Biochemist: The target is a CdiI immunity protein domain-containing protein from Sphingomonadaceae: MMKTGKREQRDFAQRRWPLLSNLIGCYFNEDFDLLYDSLDGAVAAAARDGSLDHRRAILKEWRDWNSSVDMIGDLRPELKKCFSIAVRFRKPEEARHLMDDIYDSLMEGIRGETHRDI

The starting minibinder is: SDDDDREKRRLRREIRRLLRDLERAYRRMDDRRLRRRIQRVARRYDNEVNDPDATVLDLRQAAFFIRLVLDKYADYLR

Computed backbone of the complex, before any changes:
């Protein structure tokens, strides 16, 4: 992705990944600790929010986003510029780990509900 | 567009209503640290709702987050 102004990159992310942008902005903003005792708690809440179809749509956006950042080693600037994430990461791998945790939690919930319907 | 402008006006009305509820809640809090934290949230979203550059998604996120805070601290509403 070409470097652009901070507002332009956020606006682009909102258009391309609106549901993922909403998830990050609601559950990982600077005041998320008013609602959740830990990042794991915020991830769990975010991954269970909404209907099955809503969560599948987030997962589709997550996959598209992940493909766009596949070659990036340090996701911290990308998450800040695209999603205004307020979580502080001490190491580059922590940013990717959080995004992976969101993916895994979404998949777990979706698989549980899909298997119950069989 | 006209649809976006209409949605923003609806969202701004909702956010202003939610902010009034949030103020009623934090005025009843005895815990000064918690009250100060929630007042800061209220100031941030008051600034955002009055920001002409806020997007529809920005306003949706604000409304959603304020509702989550109100839901958690509902005992203070009255």
């Amino acid at each position: 992705m070409m470097k652009t102004g901070k507002r332009e990159q956020r606006d682009f992310a909102q258009r391309r990944w609106p549901l993922l942008s909403n998830l990050i902005g609601c559950y990982f903003n600077e005041d998320f600790d008013l609602l959740y005792d830990s990042l794991d708690g915020a991830v769990a809440a975010a991954a269970r929010d909404g209907s099955l179809d809503h969560r599948r749509a987030i997962l589709k956006e997550w996959r598209d986003w992940n493909s766009s950042v596949d070659m990036i080693g340090d996701l911290r600037p990308e998450l800040k510029k695209c999603f205004s994430i307020a979580v502080r990461f001490r190491k580059p791998e922590e940013a990717r780990h959080l995004m992976d945790d969101i993916y895994d939690s979404l998949m777990e919930g979706i698989r549980g509900e899909t298997h119950r319907d069989i | 567009s006209d649809d976006d402008d209409r949605e923003k006006r609806r969202l701004r009305r909702e956010i202003r209503r939610l902010l009034r509820d949030l103020e009623r809640a934090y005025r009843r809090m005895d815990d000064r640290r918690l009250r100060r934290r929630i007042q800061r949230v209220a100031r941030r979203y008051d600034n955002e709702v009055n920001d002409p550059d806020a997007t529809v998604l920005d306003l949706r996120q604000a409304a959603f987050f304020i509702r989550l805070v109100l839901d958690k601290y509902a005992d203070y509403l009255r």

Structural biologist: The structures and binding effects, however plausible, are computed rather than measured.

Biochemist: How would binding shift with glutamate in place of the binder's Gln61 and tyrosine in place of Phe64?

Structural biologist: No real shift is predicted, so the starting design remains the reference. Glu61 trades a hydrogen bond to target Ser21's backbone for a salt bridge with target Arg10. Tyr64 adds hydrogen bonds to target Tyr27 and Asp49, without net benefit.

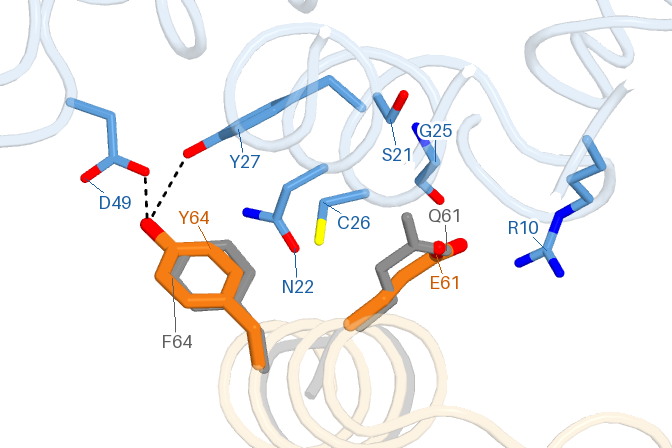
Glutamate replacing Gln61 and tyrosine replacing Phe64, old side chains gray and new orange, with target Arg10, Tyr27 and Asp49 in blue. These views use one predicted model apiece and draw its polar contacts as dashes; the discussion ignores those that don't recur across predictions.

Biochemist: How do tyrosines in place of Arg44 and Asp58 affect recognition?

Structural biologist: Predicted recognition suffers badly. Arg44, on the binder's second helix, forms salt bridges with target Glu30 and Asp31, while Asp58, on the third, pairs with target Arg10 and hydrogen-bonds to target Gln14. Neither tyrosine holds a contact, so lost charge pairing probably matters.

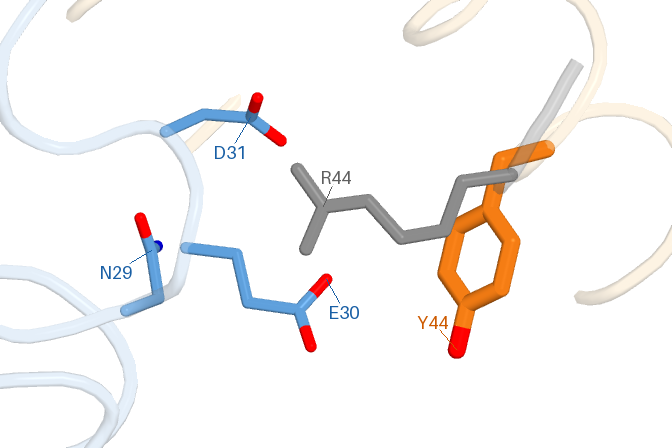
Tyrosine replacing Arg44, with target Glu30 and Asp31.

Biochemist: Would a design with histidine in place of Arg44 and leucine in place of Phe65 bind better or worse?

Structural biologist: Far worse than the reference, as modelled. His44 loses both salt bridges. Phe65, on the third helix, lies against target Asn29, Asp31 and Leu35, whereas leucine reaches only Asn29. Either replacement could be responsible.

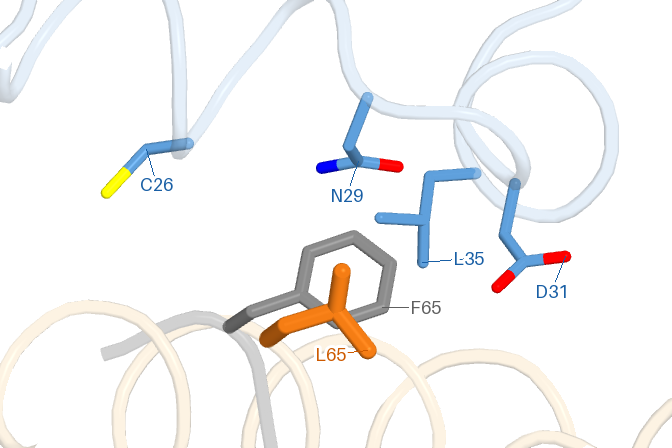
Leucine replacing Phe65, with target Asn29, Asp31 and Leu35.

Biochemist: How would binding change with alanine in place of Val41 and glutamine in place of Arg44?

Structural biologist: It is predicted to weaken. Alanine only grazes target Asp31, where valine rests. Gln44 hydrogen-bonds to target Glu30, perhaps a poor substitute for two salt bridges.

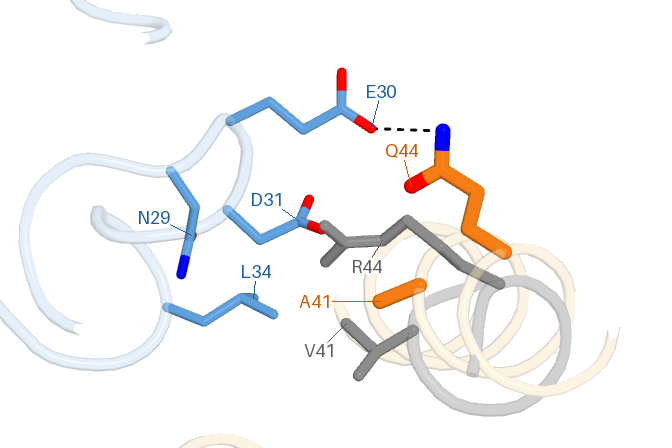
Alanine replacing Val41 and glutamine replacing Arg44, with target Glu30 and Asp31.

Biochemist: What happens to recognition with phenylalanine in place of the binder's Leu34 and tyrosine in place of Lys72?

Structural biologist: It falls sharply in the prediction. Phe34 gains contact with the target's Leu34, and Tyr72 still meets target Leu35. But lysine's hydrogen bonds to both residues' backbones disappear, which may outweigh the added packing.

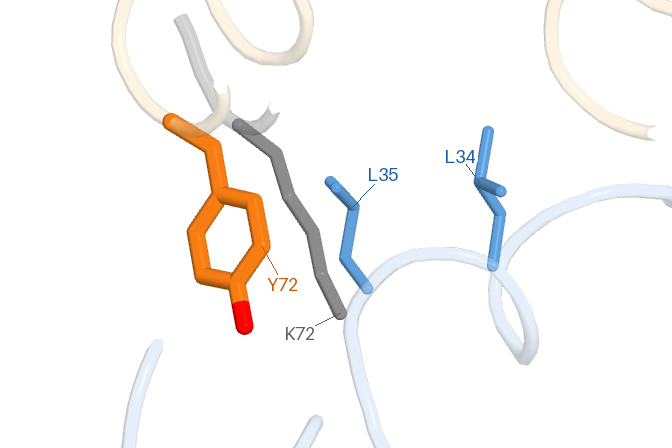
Tyrosine replacing Lys72, with target Leu34 and Leu35.

Biochemist: Is valine in place of Leu57, with serine in place of Asp58, better or worse?

Structural biologist: Predicted binding is worse. Val57 keeps target Gln14 but loses Asn22. The short, neutral Ser58 holds neither of aspartate's target partners, Arg10 and Gln14.

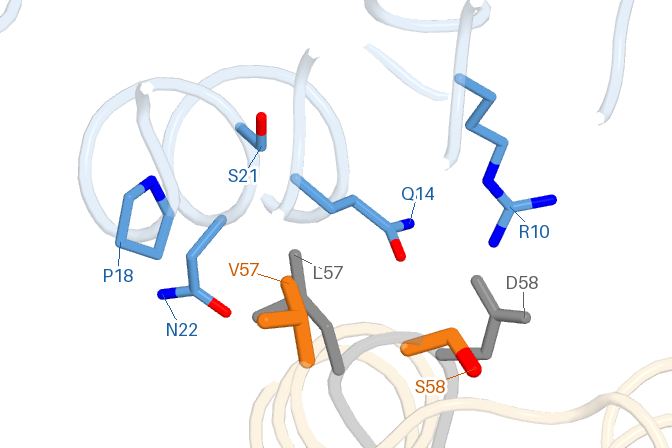
Valine replacing Leu57 and serine replacing Asp58, with target Arg10, Gln14 and Asn22.

Biochemist: How would binding respond to leucine in place of Arg44 and lysine in place of Gln61?

Structural biologist: It is expected to weaken. Leucine cannot pair with the target's acidic Glu30 and Asp31. Lys61 stays against target Asn22 and Cys26 but drops the hydrogen bond to target Ser21.

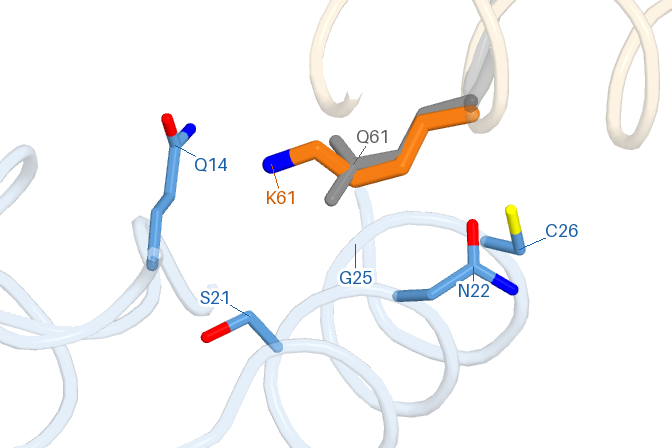
Lysine replacing Gln61, with target Ser21, Asn22 and Cys26.

Biochemist: How does recognition fare with methionine in place of Phe65 and alanine in place of Lys72?

Structural biologist: It is predicted to suffer greatly. Met65 retains target Asp31 and Leu35 but loses Asn29. Ala72 merely brushes target Leu35, and its methyl group cannot supply lysine's hydrogen bonds to the target backbone. Both losses may contribute.

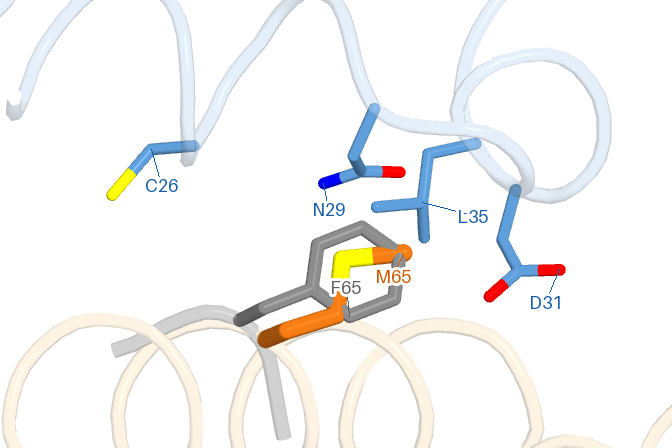
Methionine replacing Phe65, with target Asn29, Asp31 and Leu35.

Biochemist: Would a design with alanine in place of Arg37 and arginine in place of Gln61 bind better or worse?

Structural biologist: Worse than the reference, as modelled. Ala37, on the second helix, still touches target Leu34 but gives up salt bridges to target Asp31 and Asp33. Arg61 brings positive charge near target Arg10, where repulsion is plausible.

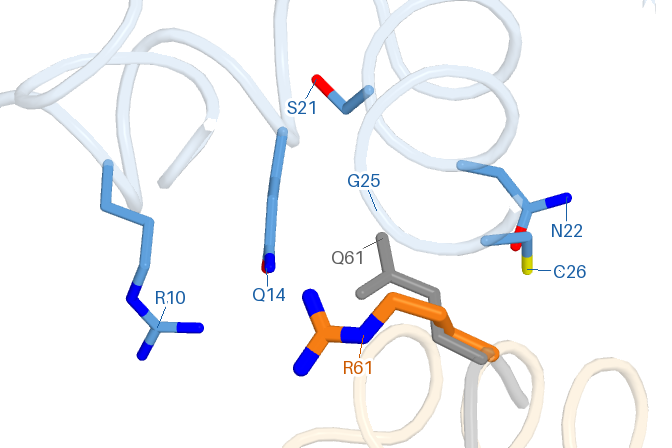
Arginine replacing Gln61, with target Arg10, Gly25 and Cys26.

Biochemist: How would binding shift with glutamate in place of Arg60 and isoleucine in place of Gln61?

Structural biologist: It is predicted to strengthen, and this design becomes the reference. Ile61 gives up the hydrogen bond to target Ser21 but covers target Gly25 as well as Asn22 and Cys26, a patch that may suit a nonpolar side chain. Arg60 has no lasting contact and Glu60 only skims target Asn22, though the charge reversal could also contribute.

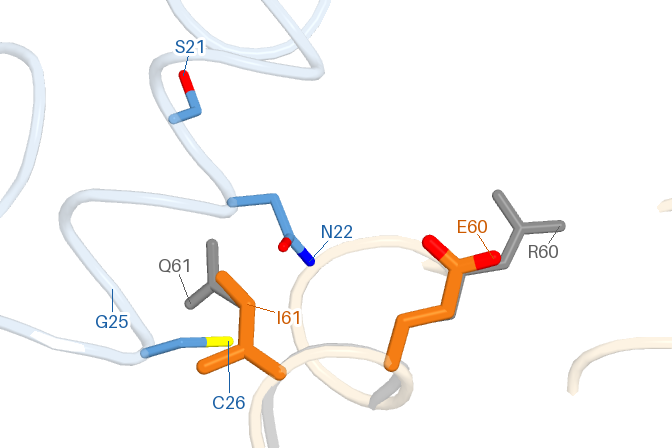
Isoleucine replacing Gln61 and glutamate replacing Arg60, with target Asn22, Gly25 and Cys26.

Biochemist: What do phenylalanine in place of Val41 and isoleucine in place of Arg44 do to recognition?

Structural biologist: Predicted recognition suffers severely. The binder cannot be placed reliably, so its new contacts are unknown. Isoleucine cannot form arginine's salt bridges, and a bulky ring might crowd target Asp31, but that is conjecture.

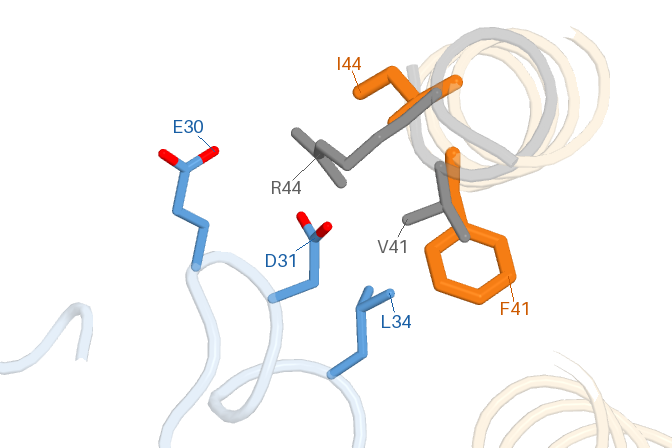
Phenylalanine replacing Val41 and isoleucine replacing Arg44, with target Glu30, Asp31 and Leu34.

Biochemist: Is phenylalanine in place of Ile38, with arginine in place of Ile61, better or worse?

Structural biologist: Computed binding is worse. Phe38 rests against target Leu34 just as isoleucine does. Arg61 keeps the packing partners and hydrogen-bonds to target Ser21's backbone, but again approaches target Arg10, so repulsion may outweigh that bond.

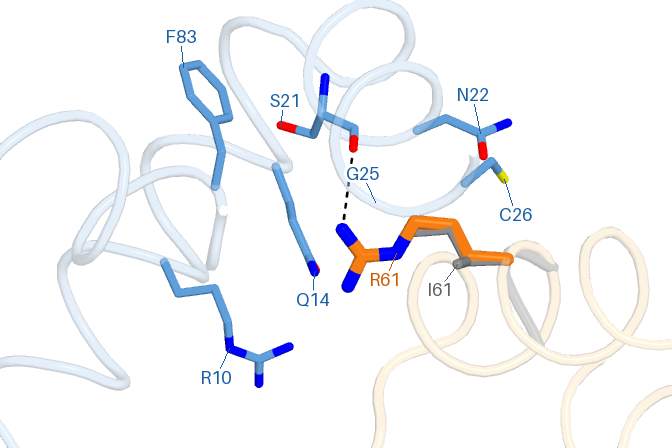
Arginine replacing Ile61, with target Arg10, Ser21 and Cys26.

Biochemist: How would binding change with phenylalanine in place of the binder's Leu34 and threonine in place of Val41?

Structural biologist: It is expected to weaken. Phe34 sits more firmly against target Leu34, and Thr41 adds a hydrogen bond to target Asp31 while still leaning on it. These contacts do not explain the decline.

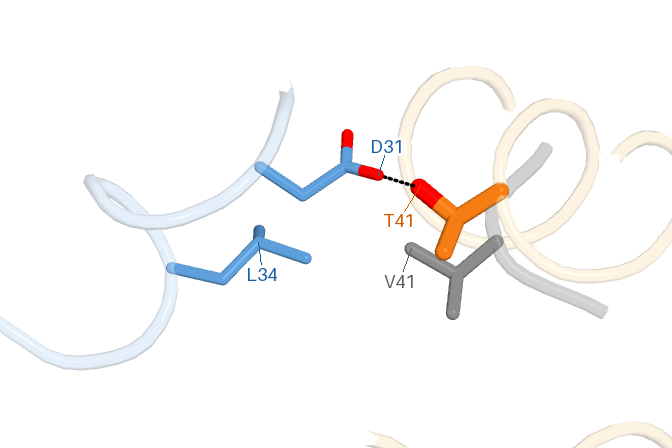
Threonine replacing Val41, with target Asp31 and Leu34.

Biochemist: Can you explain the effect on recognition of glutamine in place of Asp58 and arginine in place of Ile61?

Structural biologist: Modelled recognition drops steeply. Neutral Gln58 holds neither target Arg10 nor Gln14, and the binder's Thr55 also loses its hydrogen bond to that glutamine. Arg61 loses target Asn22. Together they seem to loosen this end of the interface.

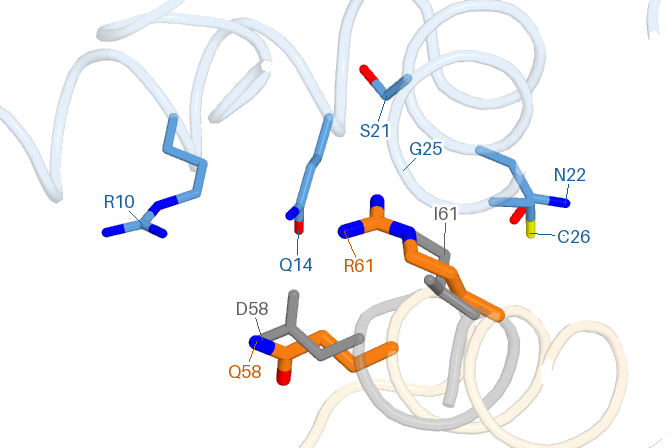
Arginine replacing Ile61 and glutamine replacing Asp58, with target Arg10, Gln14 and Asn22.

Biochemist: Would a design with valine in place of Ile38 and isoleucine in place of Phe65 bind better or worse?

Structural biologist: Better, by prediction, so both replacements join the reference. Yet Val38 loses target Leu34, and Ile65 keeps only target Asn29. Elsewhere, the binder's Thr55, Leu57 and Val69 gain packing against target Gln14, Ser21 and Leu35 respectively, while its Lys72 and Tyr73 give up some contact. Smaller side chains may let the helices settle differently, but the contacts offer no clear explanation.

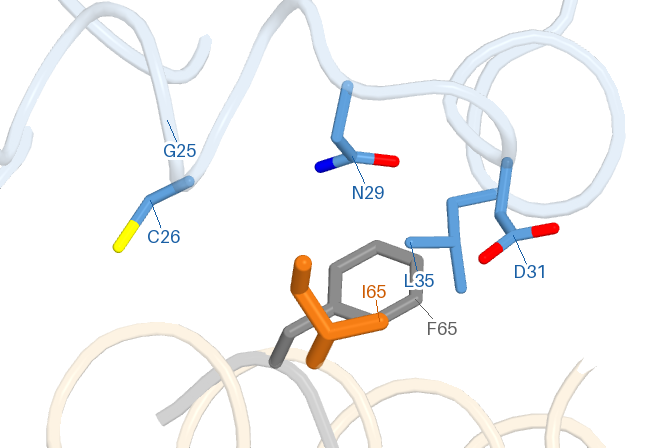
Isoleucine replacing Phe65, with target Asn29, Asp31 and Leu35.

Biochemist: How would binding respond to methionine in place of Tyr45 and alanine in place of Leu68?

Structural biologist: It is predicted to strengthen, making this the new reference. Met45 loses tyrosine's faint contact with target Asp31, while Ala68 still meets target Leu35. Nearby, the binder's Lys72 gains a salt bridge with target Asp37, plus packing and a backbone hydrogen bond with target Leu35. Less bulk may let the lysine approach, though neither replacement is assessed alone.

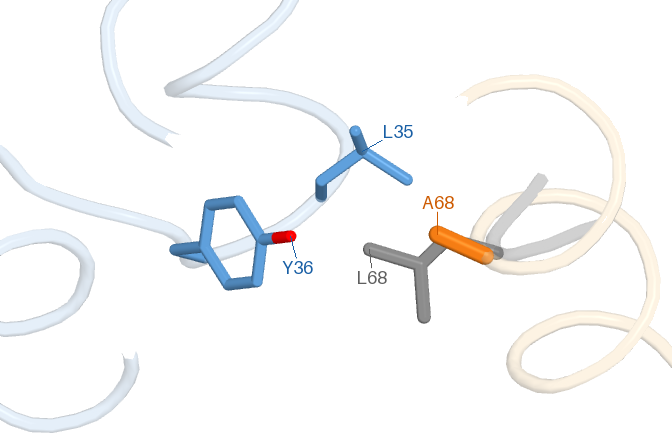
Alanine replacing Leu68, with target Leu35 and Tyr36.

Biochemist: How do valine in place of Glu48 and glycine in place of Leu57 affect recognition?

Structural biologist: Predicted recognition suffers heavily. Position 48 has no stable contact either way. Leu57 lies against target Gln14, Ser21 and Asn22, whereas glycine only grazes target His54. The binder shifts, and its Val41, Arg44 and Asp53 lose packing. Glycine probably removes an anchor and may destabilise the third helix.

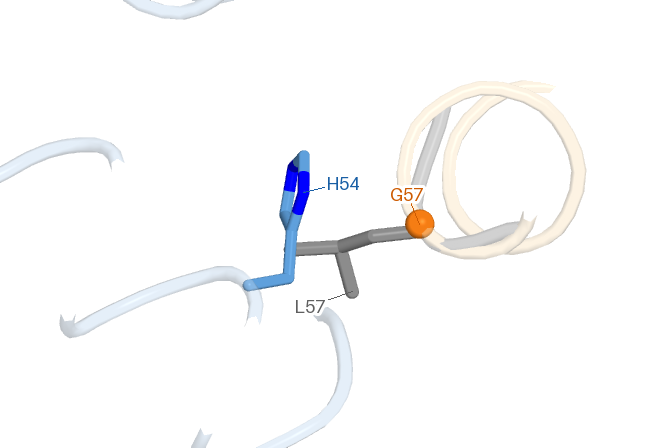
Glycine replacing Leu57, with the old binder laid onto the new pose and target His54 shown.

Biochemist: Is glutamine in place of Asp53, with serine in place of Asp58, better or worse?

Structural biologist: Expected binding is far worse, and no trustworthy pose emerges. In the reference, Asp53, in a binder loop, pairs with target Arg7, and Asp58 with target Arg10. Removing both negative charges plausibly leaves those arginines without partners.

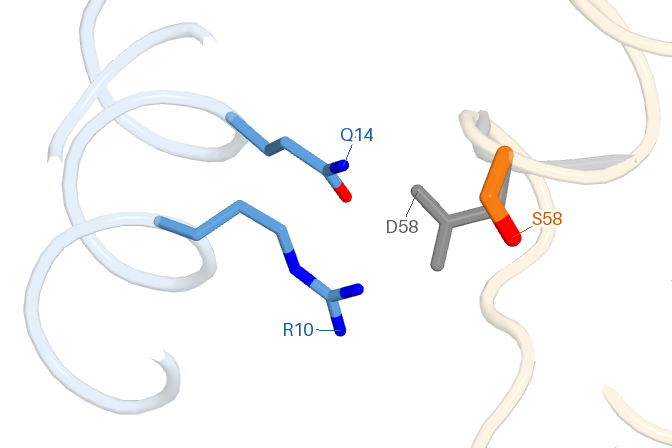
Serine replacing Asp58, laid onto the earlier design's pose, with target Arg10 and Gln14.

Biochemist: Which design comes out best overall?

Structural biologist: The one carrying Val38, Met45, Glu60, Ile61, Ile65 and Ala68. It is predicted to bind far better than the start, with a confidently modelled interface. Its sequence is: SDDDDREKRRLRREIRRLLRDLERAYRRMDDRRLRRRVQRVARRMDNEVNDPDATVLDLEIAAFIIRAVLDKYADYLR

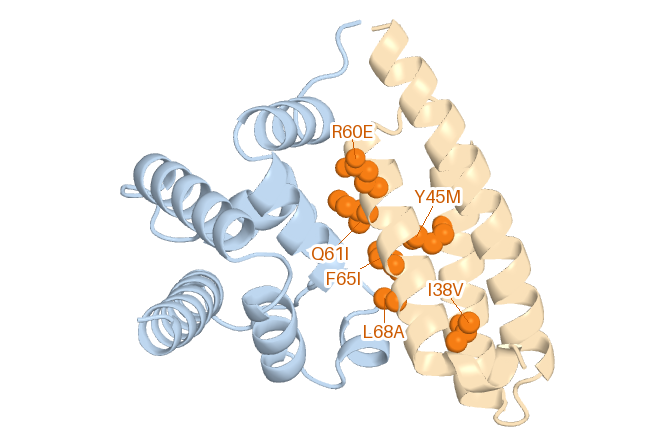
The final complex, target pale blue and binder pale orange, with side chains that differ from the start as orange spheres.

Biochemist: What does this target want from a binder?

Structural biologist: The predictions favor complementary charges around a compact nonpolar centre. The binder's Arg37 and Arg44 face the target's acidic Glu30, Asp31 and Asp33, while its Asp53 and Asp58 meet target Arg7 and Arg10. Its Thr55 hydrogen-bonds to target Gln14, and its Lys72 holds target Asp37 and the neighbouring backbone. Between them, the binder packs through Val41, Leu57, Ile61, Phe64, Ile65, Ala68 and Val69, with room for smaller side chains at 65 and 68.

The predictions argue against neutralising those charged positions, shortening Leu57 or putting positive charge at 61. Since the replacements come in pairs, each individual preference remains an inference.